Researcher: The target is a DUF1059 domain-containing protein from a Deltaproteobacteria bacterium. The site spans its strands, nearby loops and part of a helix. The binder is a nanobody, numbered sequentially rather than by an antibody scheme.

Target sequence: MMVKFLVSCRACQRPVMLTARISDPELAELREHLRTAHPAMRLPPSPGVEETLQYFRVEPESGLHEAA

Starting nanobody: QVQLVESGGGSVQAGGSLRLSCAASGRTISNYLVAWFRQAPGKERENVAVIIVSDGSAYYAESVKGRFTISRDNAKNTVYLQMNSLKPEDTAVYYCAAEEWDDGSTATLSYLRYWGQGTQVTVSS

This is the structural model for those sequences.
């Protein structure tokens, strides 16, 4: 069983994805959310990983010990 | 193909409770992610809860944590949303949605494959 994370946007409070990892495809999707849902933020053309993730909350499942 | 039908919506006073059902047909949803969404008038649709049906792990939007519980009944091929301590801001059309899931997947919560028709929840002051 892989640990999953709910990734939510801090600007609109909406959950954006459920994922086991944040690699290049996930980062691209998070950047696309910021550009389409929050165009007033004027995200730079090539934001870094930390620059992207500062706008998101990444939370594990609260009941991981309950899966046993 | 999977068909999803929501039920259990209605009107309730603030502080009340409702239980929504998402009945799936066509295929067993044991390998699916199922999620509840809501859309209030003039607002964008938003995810409120997610369940991985295979292991029952659950995830919640911050606005509903501690008040809503998502659960499953595999024998009935059904997912539930128990909504407690309801507030007027919970007023919305609630949708269930589903997508095939495996452990290595990423689910984009705005673009799930299968959607129900929605059920209205109205919470009055």
């Amino acid at each position: 069983m892989m640990v999953k994370f709910l990734v939510s946007c801090r600007a609109c409070q909406r959950p954006v994805m459920l994922t086991a990892r944040i690699s290049d495809p996930e980062l691209a999707e998070l950047r696309e959310h910021l550009r389409t849902a929050h165009p007033a933020m004027r995200l730079p053309p090539s934001p870094g990983v930390e620059e992207t993730l500062q706008y998101f909350r990444v939370e594990p499942e609260s009941g991981l010990h309950e899966a046993a | 193909q999977v068909q999803l039908v929501e039920s259990g919506g209605g009107s309730v006073q603030a502080g009340g409770s409702l239980r929504l059902s998402c009945a799936a047909s066509g295929r067993t949803i044991s390998n699916y992610l199922v999620a509840w969404f809501r859309q209030a008038p003039g607002k964008e649709r938003e995810n409120v809860a997610v369940i991985i049906v295979s292991d029952g792990s659950a995830y919640y939007a911050e606005s509903v944590k501690g008040r809503f519980t998502i659960s499953r009944d595999n024998a009935k091929n059904t997912v539930y949303l128990q909504m407690n301590s309801l507030k007027p801001e919970d007023t919305a059309v609630y949708y269930c949605a589903a997508e095939e899931w495996d452990d290595g997947s990423t689910a984009t919560l705005s673009y799930l494959r299968y959607w129900g028709q929605g059920t209205q929840v109205t919470v009055s002051s």

Modeller: All structures and changes in binding here are computed predictions, unconfirmed by measurement. At the start, the binder's CDR3 pairs backbone to backbone with target Val16 and Leu18, while CDR2 lies near target Lys4 and Glu61.

Researcher: Would one anticipate weaker binding from Tyr59His/Ser105Phe/Thr108Tyr?

Modeller: Yes, weaker binding is anticipated. In CDR2, Tyr59 rests against target Lys4, Leu6, Leu18, Pro60 and Glu61, whereas the smaller histidine keeps only Leu6. In CDR3, position 105 stays peripheral, and Tyr108 reaches target Met17 while trading a hydrogen bond to Glu29 for one to Glu26. Losing Tyr59's broad coverage is the likeliest cost.

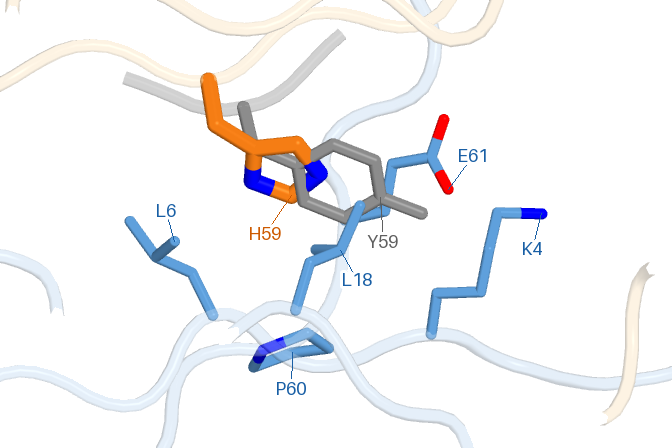
Tyr59His, with the old side chain gray, the new one orange, and target Lys4, Leu6, Leu18, Pro60 and Glu61 blue. Throughout, dashed lines are the polar contacts of just the one model drawn; some don't hold up in repeat predictions, and the text doesn't count them.

Researcher: Might Val50Tyr/Thr106Asn/Ala107Thr be expected to bind more poorly?

Modeller: Yes, far poorer binding is expected, and no reliable pose emerges. Thr106 in CDR3 normally hydrogen-bonds to target Thr19 and Glu26, while Ala107 pairs with target Leu18's backbone. Val50 in CDR2 only grazes that leucine. The larger side chains may crowd the pairing.

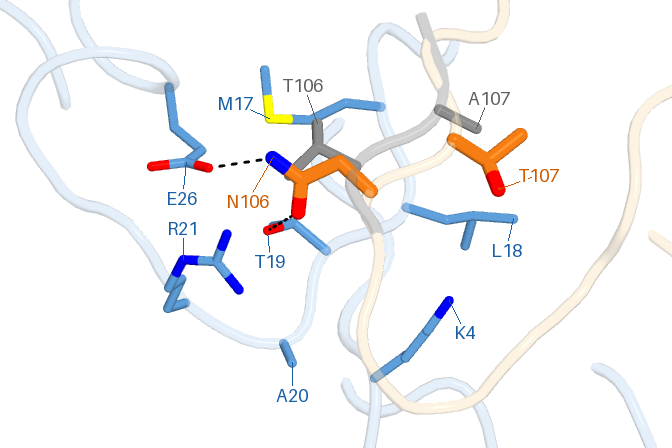
Thr106Asn/Ala107Thr beside target Met17, Leu18, Thr19 and Glu26.

Researcher: True or false: Ala58Met/Asp103Tyr/Gly104Thr is predicted to bind less tightly than the start.

Modeller: True, much less tightly, with no dependable placement predicted. Tyrosine cannot replace the salt bridge from CDR3's Asp103 to target Lys4, and threonine may restrict the backbone where Gly104 bonds to target Arg21. Ala58 in CDR2 has little contact to lose.

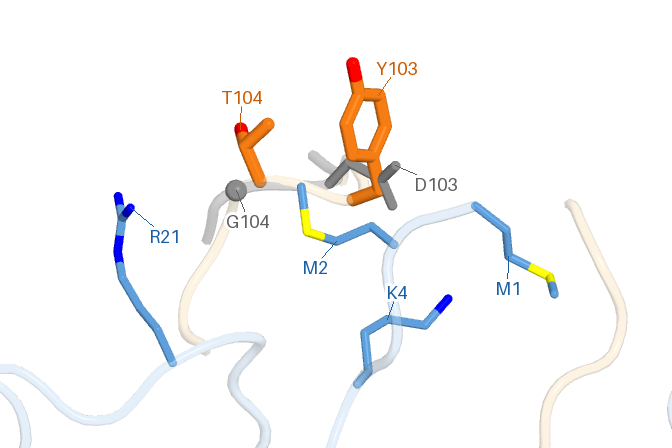
Asp103Tyr/Gly104Thr near target Met1, Met2, Lys4 and Arg21.

Researcher: Would one anticipate Asp55His/Ser57Glu/Trp101Tyr binding less well?

Modeller: No, one would anticipate better binding, and it becomes the best design so far. In CDR2, Glu57 gains a salt bridge to target Lys4 and touches Met1, despite approaching the like-charged target Glu61. His55 retains contact with target Met1. In CDR3, Tyr101 keeps target Lys4 but gives up Leu18. The new charge pair plausibly helps, though the swaps arrive together.

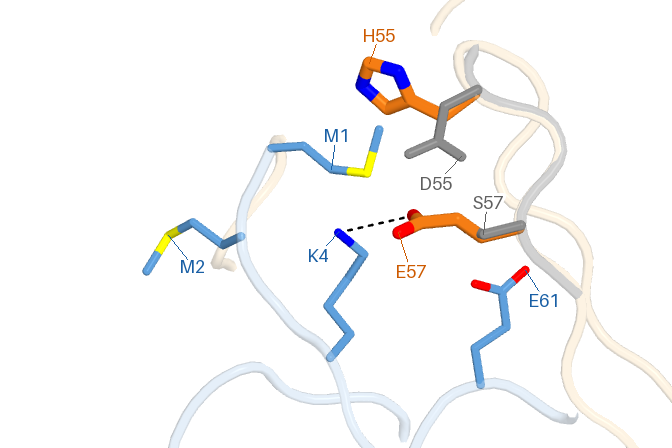
Asp55His/Ser57Glu near target Met1, Met2, Lys4 and Glu61.

Researcher: On that design, might Asp103Phe/Leu109Asn bind more poorly?

Modeller: Yes, much poorer binding is expected, without a trustworthy pose. Phenylalanine removes a charge facing target Lys4. Leu109 in CDR3 normally nestles against target Pro15, Val16 and Met17, a nonpolar patch that probably suits asparagine badly.

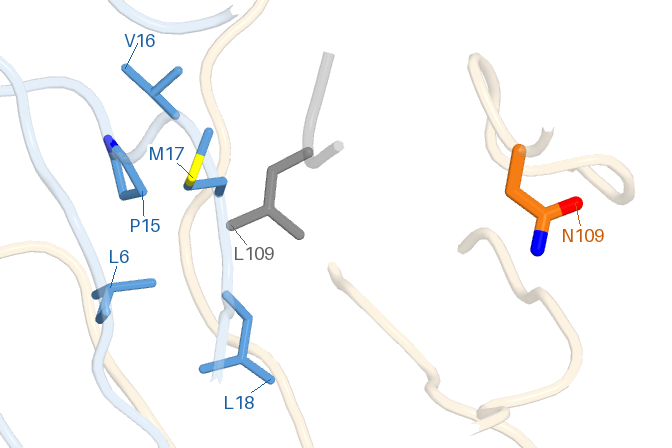
Leu109Asn, overlaid on the earlier pose, beside target Pro15, Val16 and Met17.

Researcher: True or false: Thr106Val/Leu109Val should bind less tightly than the best design so far.

Modeller: True, the predicted loss is large and the placement uncertain. Valine resembles Thr106 in shape but lacks a hydroxyl for target Thr19 and Glu26. At 109 it has less reach toward the nonpolar patch. Either modest-looking swap could be responsible.

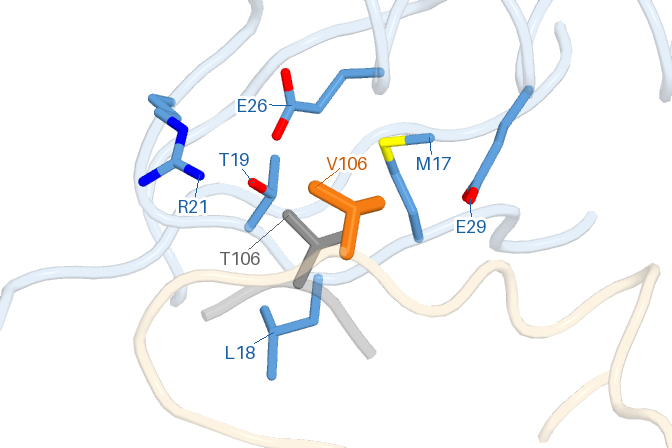
Thr106Val near target Met17, Thr19 and Glu26.

Researcher: Would one anticipate weaker binding with Glu57Phe/Tyr59Glu?

Modeller: Yes, far weaker binding is anticipated, and no convincing complex forms. This step removes Glu57's bridge to target Lys4 along with Tyr59's ring. An acid at 59 probably fits poorly among the target's leucines and Glu61.

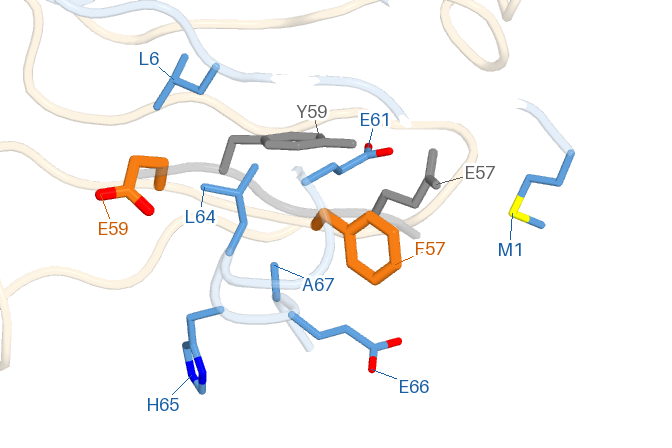
Glu57Phe/Tyr59Glu with target Met1, Leu6, Glu61 and Leu64.

Researcher: Might Glu57Ser/Ala58Thr be expected to bind more poorly?

Modeller: Yes, poorer binding is expected. Ser57 hydrogen-bonds to target Glu61 but loses Met1 and the Lys4 bridge, while Thr58 only skims the surface. This suggests that the longer, charged side chain at 57 is worth more than serine's hydrogen bond.

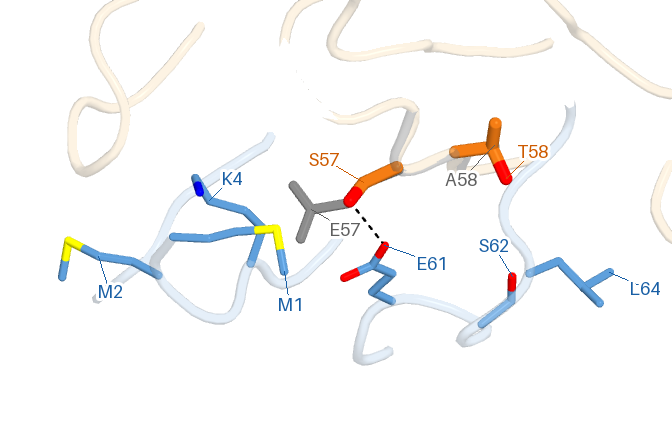
Glu57Ser/Ala58Thr near target Met1, Lys4, Glu61 and Ser62.

Researcher: True or false: Ile52Val/Thr108Ile is predicted to bind less tightly.

Modeller: False, it is predicted to bind more tightly, and both swaps carry forward. Ile108 gives up the hydrogen bond to target Glu29 but still lies against it and adds Met17. Val52 in CDR2 draws back from target Leu18. The nonpolar contact with methionine may outweigh those losses, although neither swap is isolated.

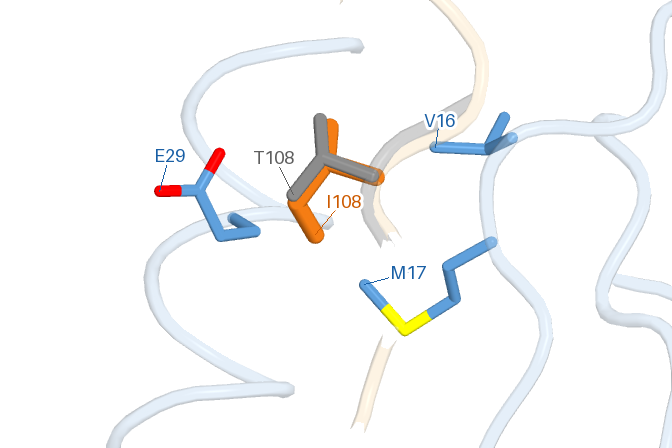
Thr108Ile beside target Val16, Met17 and Glu29.

Researcher: Would one anticipate Tyr101Arg/Ile108Leu binding less well than that?

Modeller: Yes, much weaker binding is anticipated, with no settled pose. Arginine brings positive charge to where Tyr101 meets target Lys4, which may repel it. Leucine's different branching could also disturb the fit against target Met17.

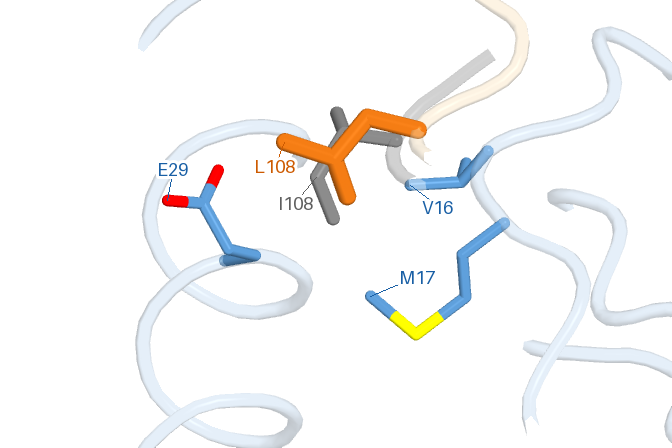
Ile108Leu beside target Val16, Met17 and Glu29.

Researcher: Might Glu99Gln/Tyr111Lys bind more poorly?

Modeller: No, it is expected to bind better, and both CDR3 swaps are kept. Tyr111 hardly reaches Glu29 on the target's helix, whereas Lys111 forms a salt bridge with it, the likely gain. Position 99 has no lasting target contact before or after, though removing its charge might help indirectly.

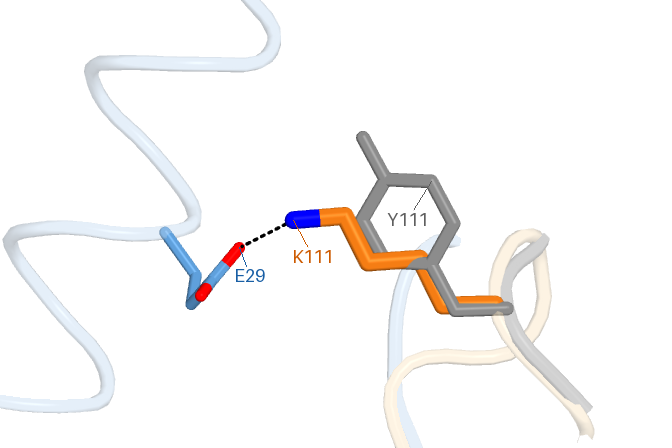
Tyr111Lys beside target Glu29.

Researcher: True or false: Glu57His/Asp103Val/Lys111Asn should bind less tightly than the best design so far.

Modeller: True, predicted binding is far weaker. The salt bridges from 57 and 103 to target Lys4 vanish, as does that from 111 to target Glu29. The binder shifts, and its Tyr59 leaves target Lys4, Leu18 and Pro60. Together, these charge pairs seem to hold the orientation.

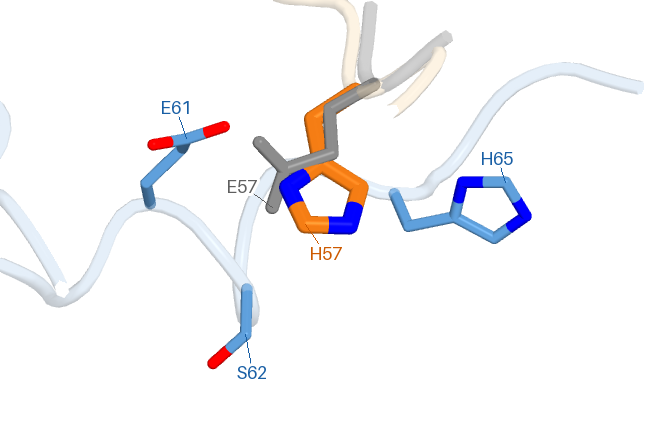
Glu57His, with the old binder overlaid on the new pose, near target Glu61, Ser62 and His65.

Researcher: Would one anticipate weaker binding from Glu57Gln/Asp103Tyr/Gly104Asp?

Modeller: Yes, a large drop is anticipated, and the pose is unresolved. The acids bridging to target Lys4 are both replaced. A new acid at 104, where glycine now only brushes the target, apparently cannot stand in for them.

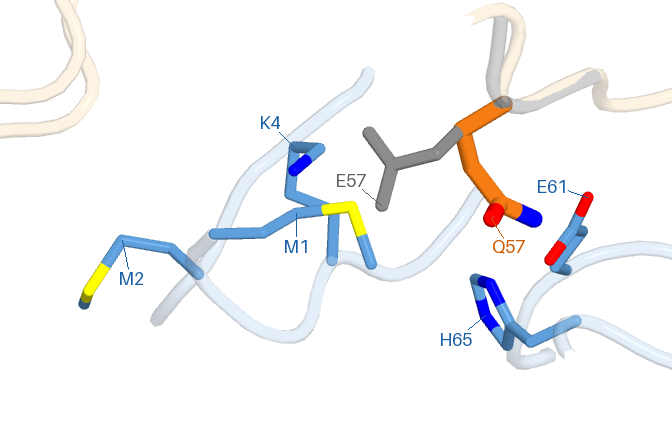
Glu57Gln, overlaid on the earlier pose, near target Met1, Lys4 and Glu61.

Researcher: Might Thr106Phe/Ala107Asp be expected to bind more poorly?

Modeller: Yes, far poorer binding is expected, with no credible pose. Phenylalanine cannot supply Thr106's side-chain hydrogen bonding, and aspartate puts a charge beside target Leu18. Both could upset CDR3's pairing with the strand.

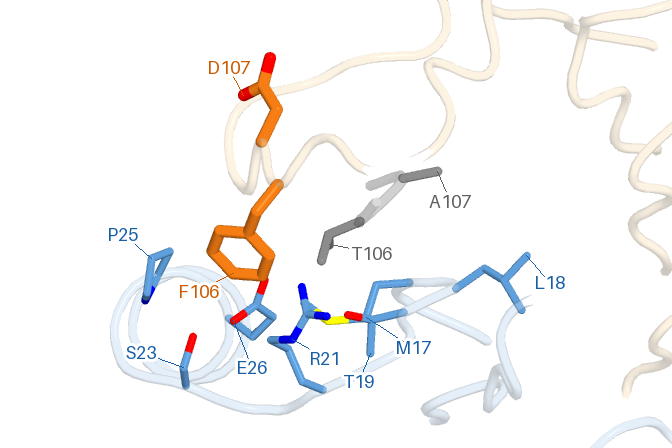
Thr106Phe/Ala107Asp, overlaid on the earlier pose, near target Leu18, Thr19 and Glu26.

Researcher: True or false: Glu57Ser/Tyr101Trp is predicted to bind less tightly.

Modeller: True, modelled binding weakens when these starting residues return. Trp101 regains target Leu18, but Ser57 loses target Met1 and the Lys4 bridge. As with Glu57Ser/Ala58Thr, this points toward Glu57 mattering, without isolating it.

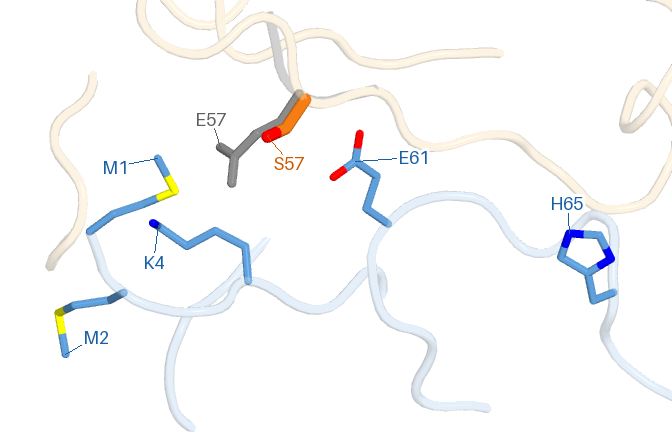
Glu57Ser near target Met1, Lys4 and Glu61.

Researcher: Would one anticipate Ala58Leu/Leu109Gly binding less well?

Modeller: Yes, far weaker binding is anticipated, and the binder cannot be placed reliably. Ala58 is marginal to the interface, so suspicion falls on 109. Glycine has no side chain to cover target Pro15, Val16 and Met17, and its flexibility may loosen the backbone bond to Val16.

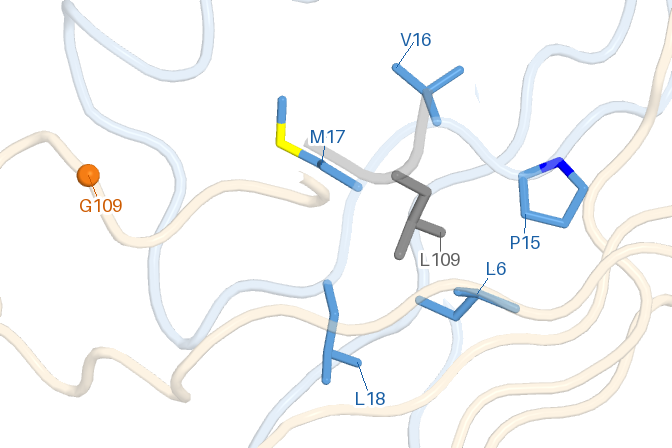
Leu109Gly, overlaid on the earlier pose, beside target Pro15, Val16 and Met17.

Researcher: Might Gly104Lys/Ser105Thr bind more poorly?

Modeller: Yes, poorer binding is expected, though the contacts do not explain it. Lys104 makes a backbone hydrogen bond to target Arg21, position 105 remains peripheral, and the binder's Tyr101 even gains target Leu18.

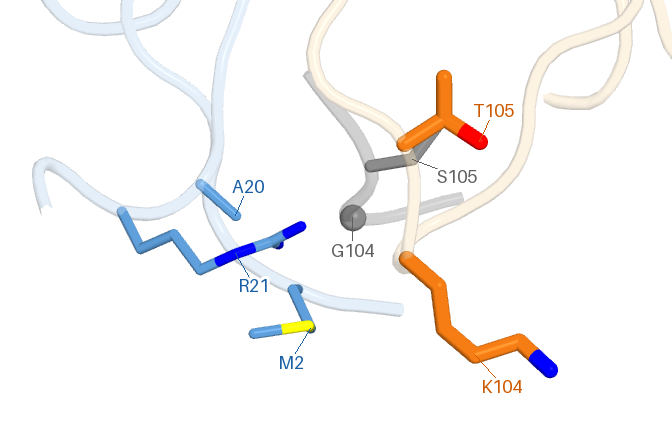
Gly104Lys/Ser105Thr near target Met2, Ala20 and Arg21.

Researcher: True or false: Glu57Tyr/Ala58Lys should bind less tightly.

Modeller: True, predicted binding falls sharply. Tyr57 abandons target Lys4 for Leu6 and Leu64, and Lys58 meets target Glu66. The binder shifts, pulling its framework residues Glu46 and Asn47 off target Arg14 and Pro15. The new contacts apparently fail to compensate.

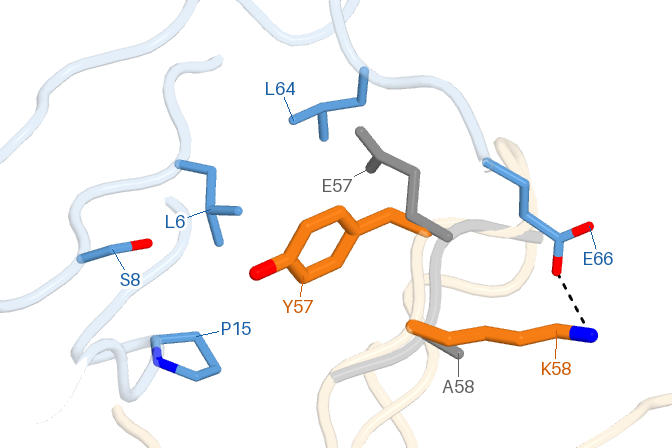
Glu57Tyr/Ala58Lys, with the old binder overlaid on the new pose, near target Leu6, Leu64 and Glu66.

Researcher: Which design is best overall?

Modeller: The one carrying Ile52Val/Asp55His/Ser57Glu/Glu99Gln/Trp101Tyr/Thr108Ile/Tyr111Lys. It is predicted to bind far better than the start, with a confidently modelled interface.

Final sequence: QVQLVESGGGSVQAGGSLRLSCAASGRTISNYLVAWFRQAPGKERENVAVIVVSHGEAYYAESVKGRFTISRDNAKNTVYLQMNSLKPEDTAVYYCAAQEYDDGSTAILSKLRYWGQGTQVTVSS

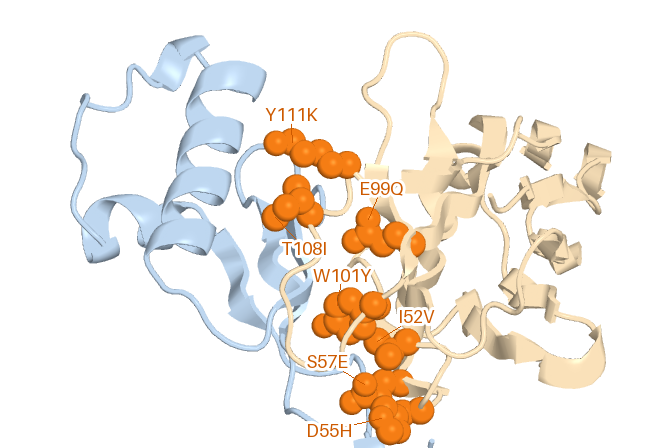
The whole final complex, with the target pale blue, the binder pale orange and side chains differing from the start as orange spheres.

Researcher: What does this target want from a binder?

Modeller: The predictions favor a CDR3 that pairs with the target strand through Ala107 and Leu109. Around that pairing, they favor a small hydroxyl-bearing threonine at 106 for target Thr19 and Glu26, isoleucine at 108 against target Met17, and leucine's full nonpolar side chain at 109. In CDR2, they favor Tyr59's broad aromatic ring.

They also favor matched charges, with Glu57 and Asp103 around target Lys4 and Lys111 against target Glu29. The framework adds bridges from Glu44 to target Arg14 and Lys65 to target Glu59, though no step varies them.

Every step combines swaps, so preferences at single positions remain inferences. On that footing, the predictions argue against removing the acids around target Lys4, placing positive charge nearby at binder positions 101 or 104, shrinking Tyr59 or Leu109, or adding bulk at 106 and 107.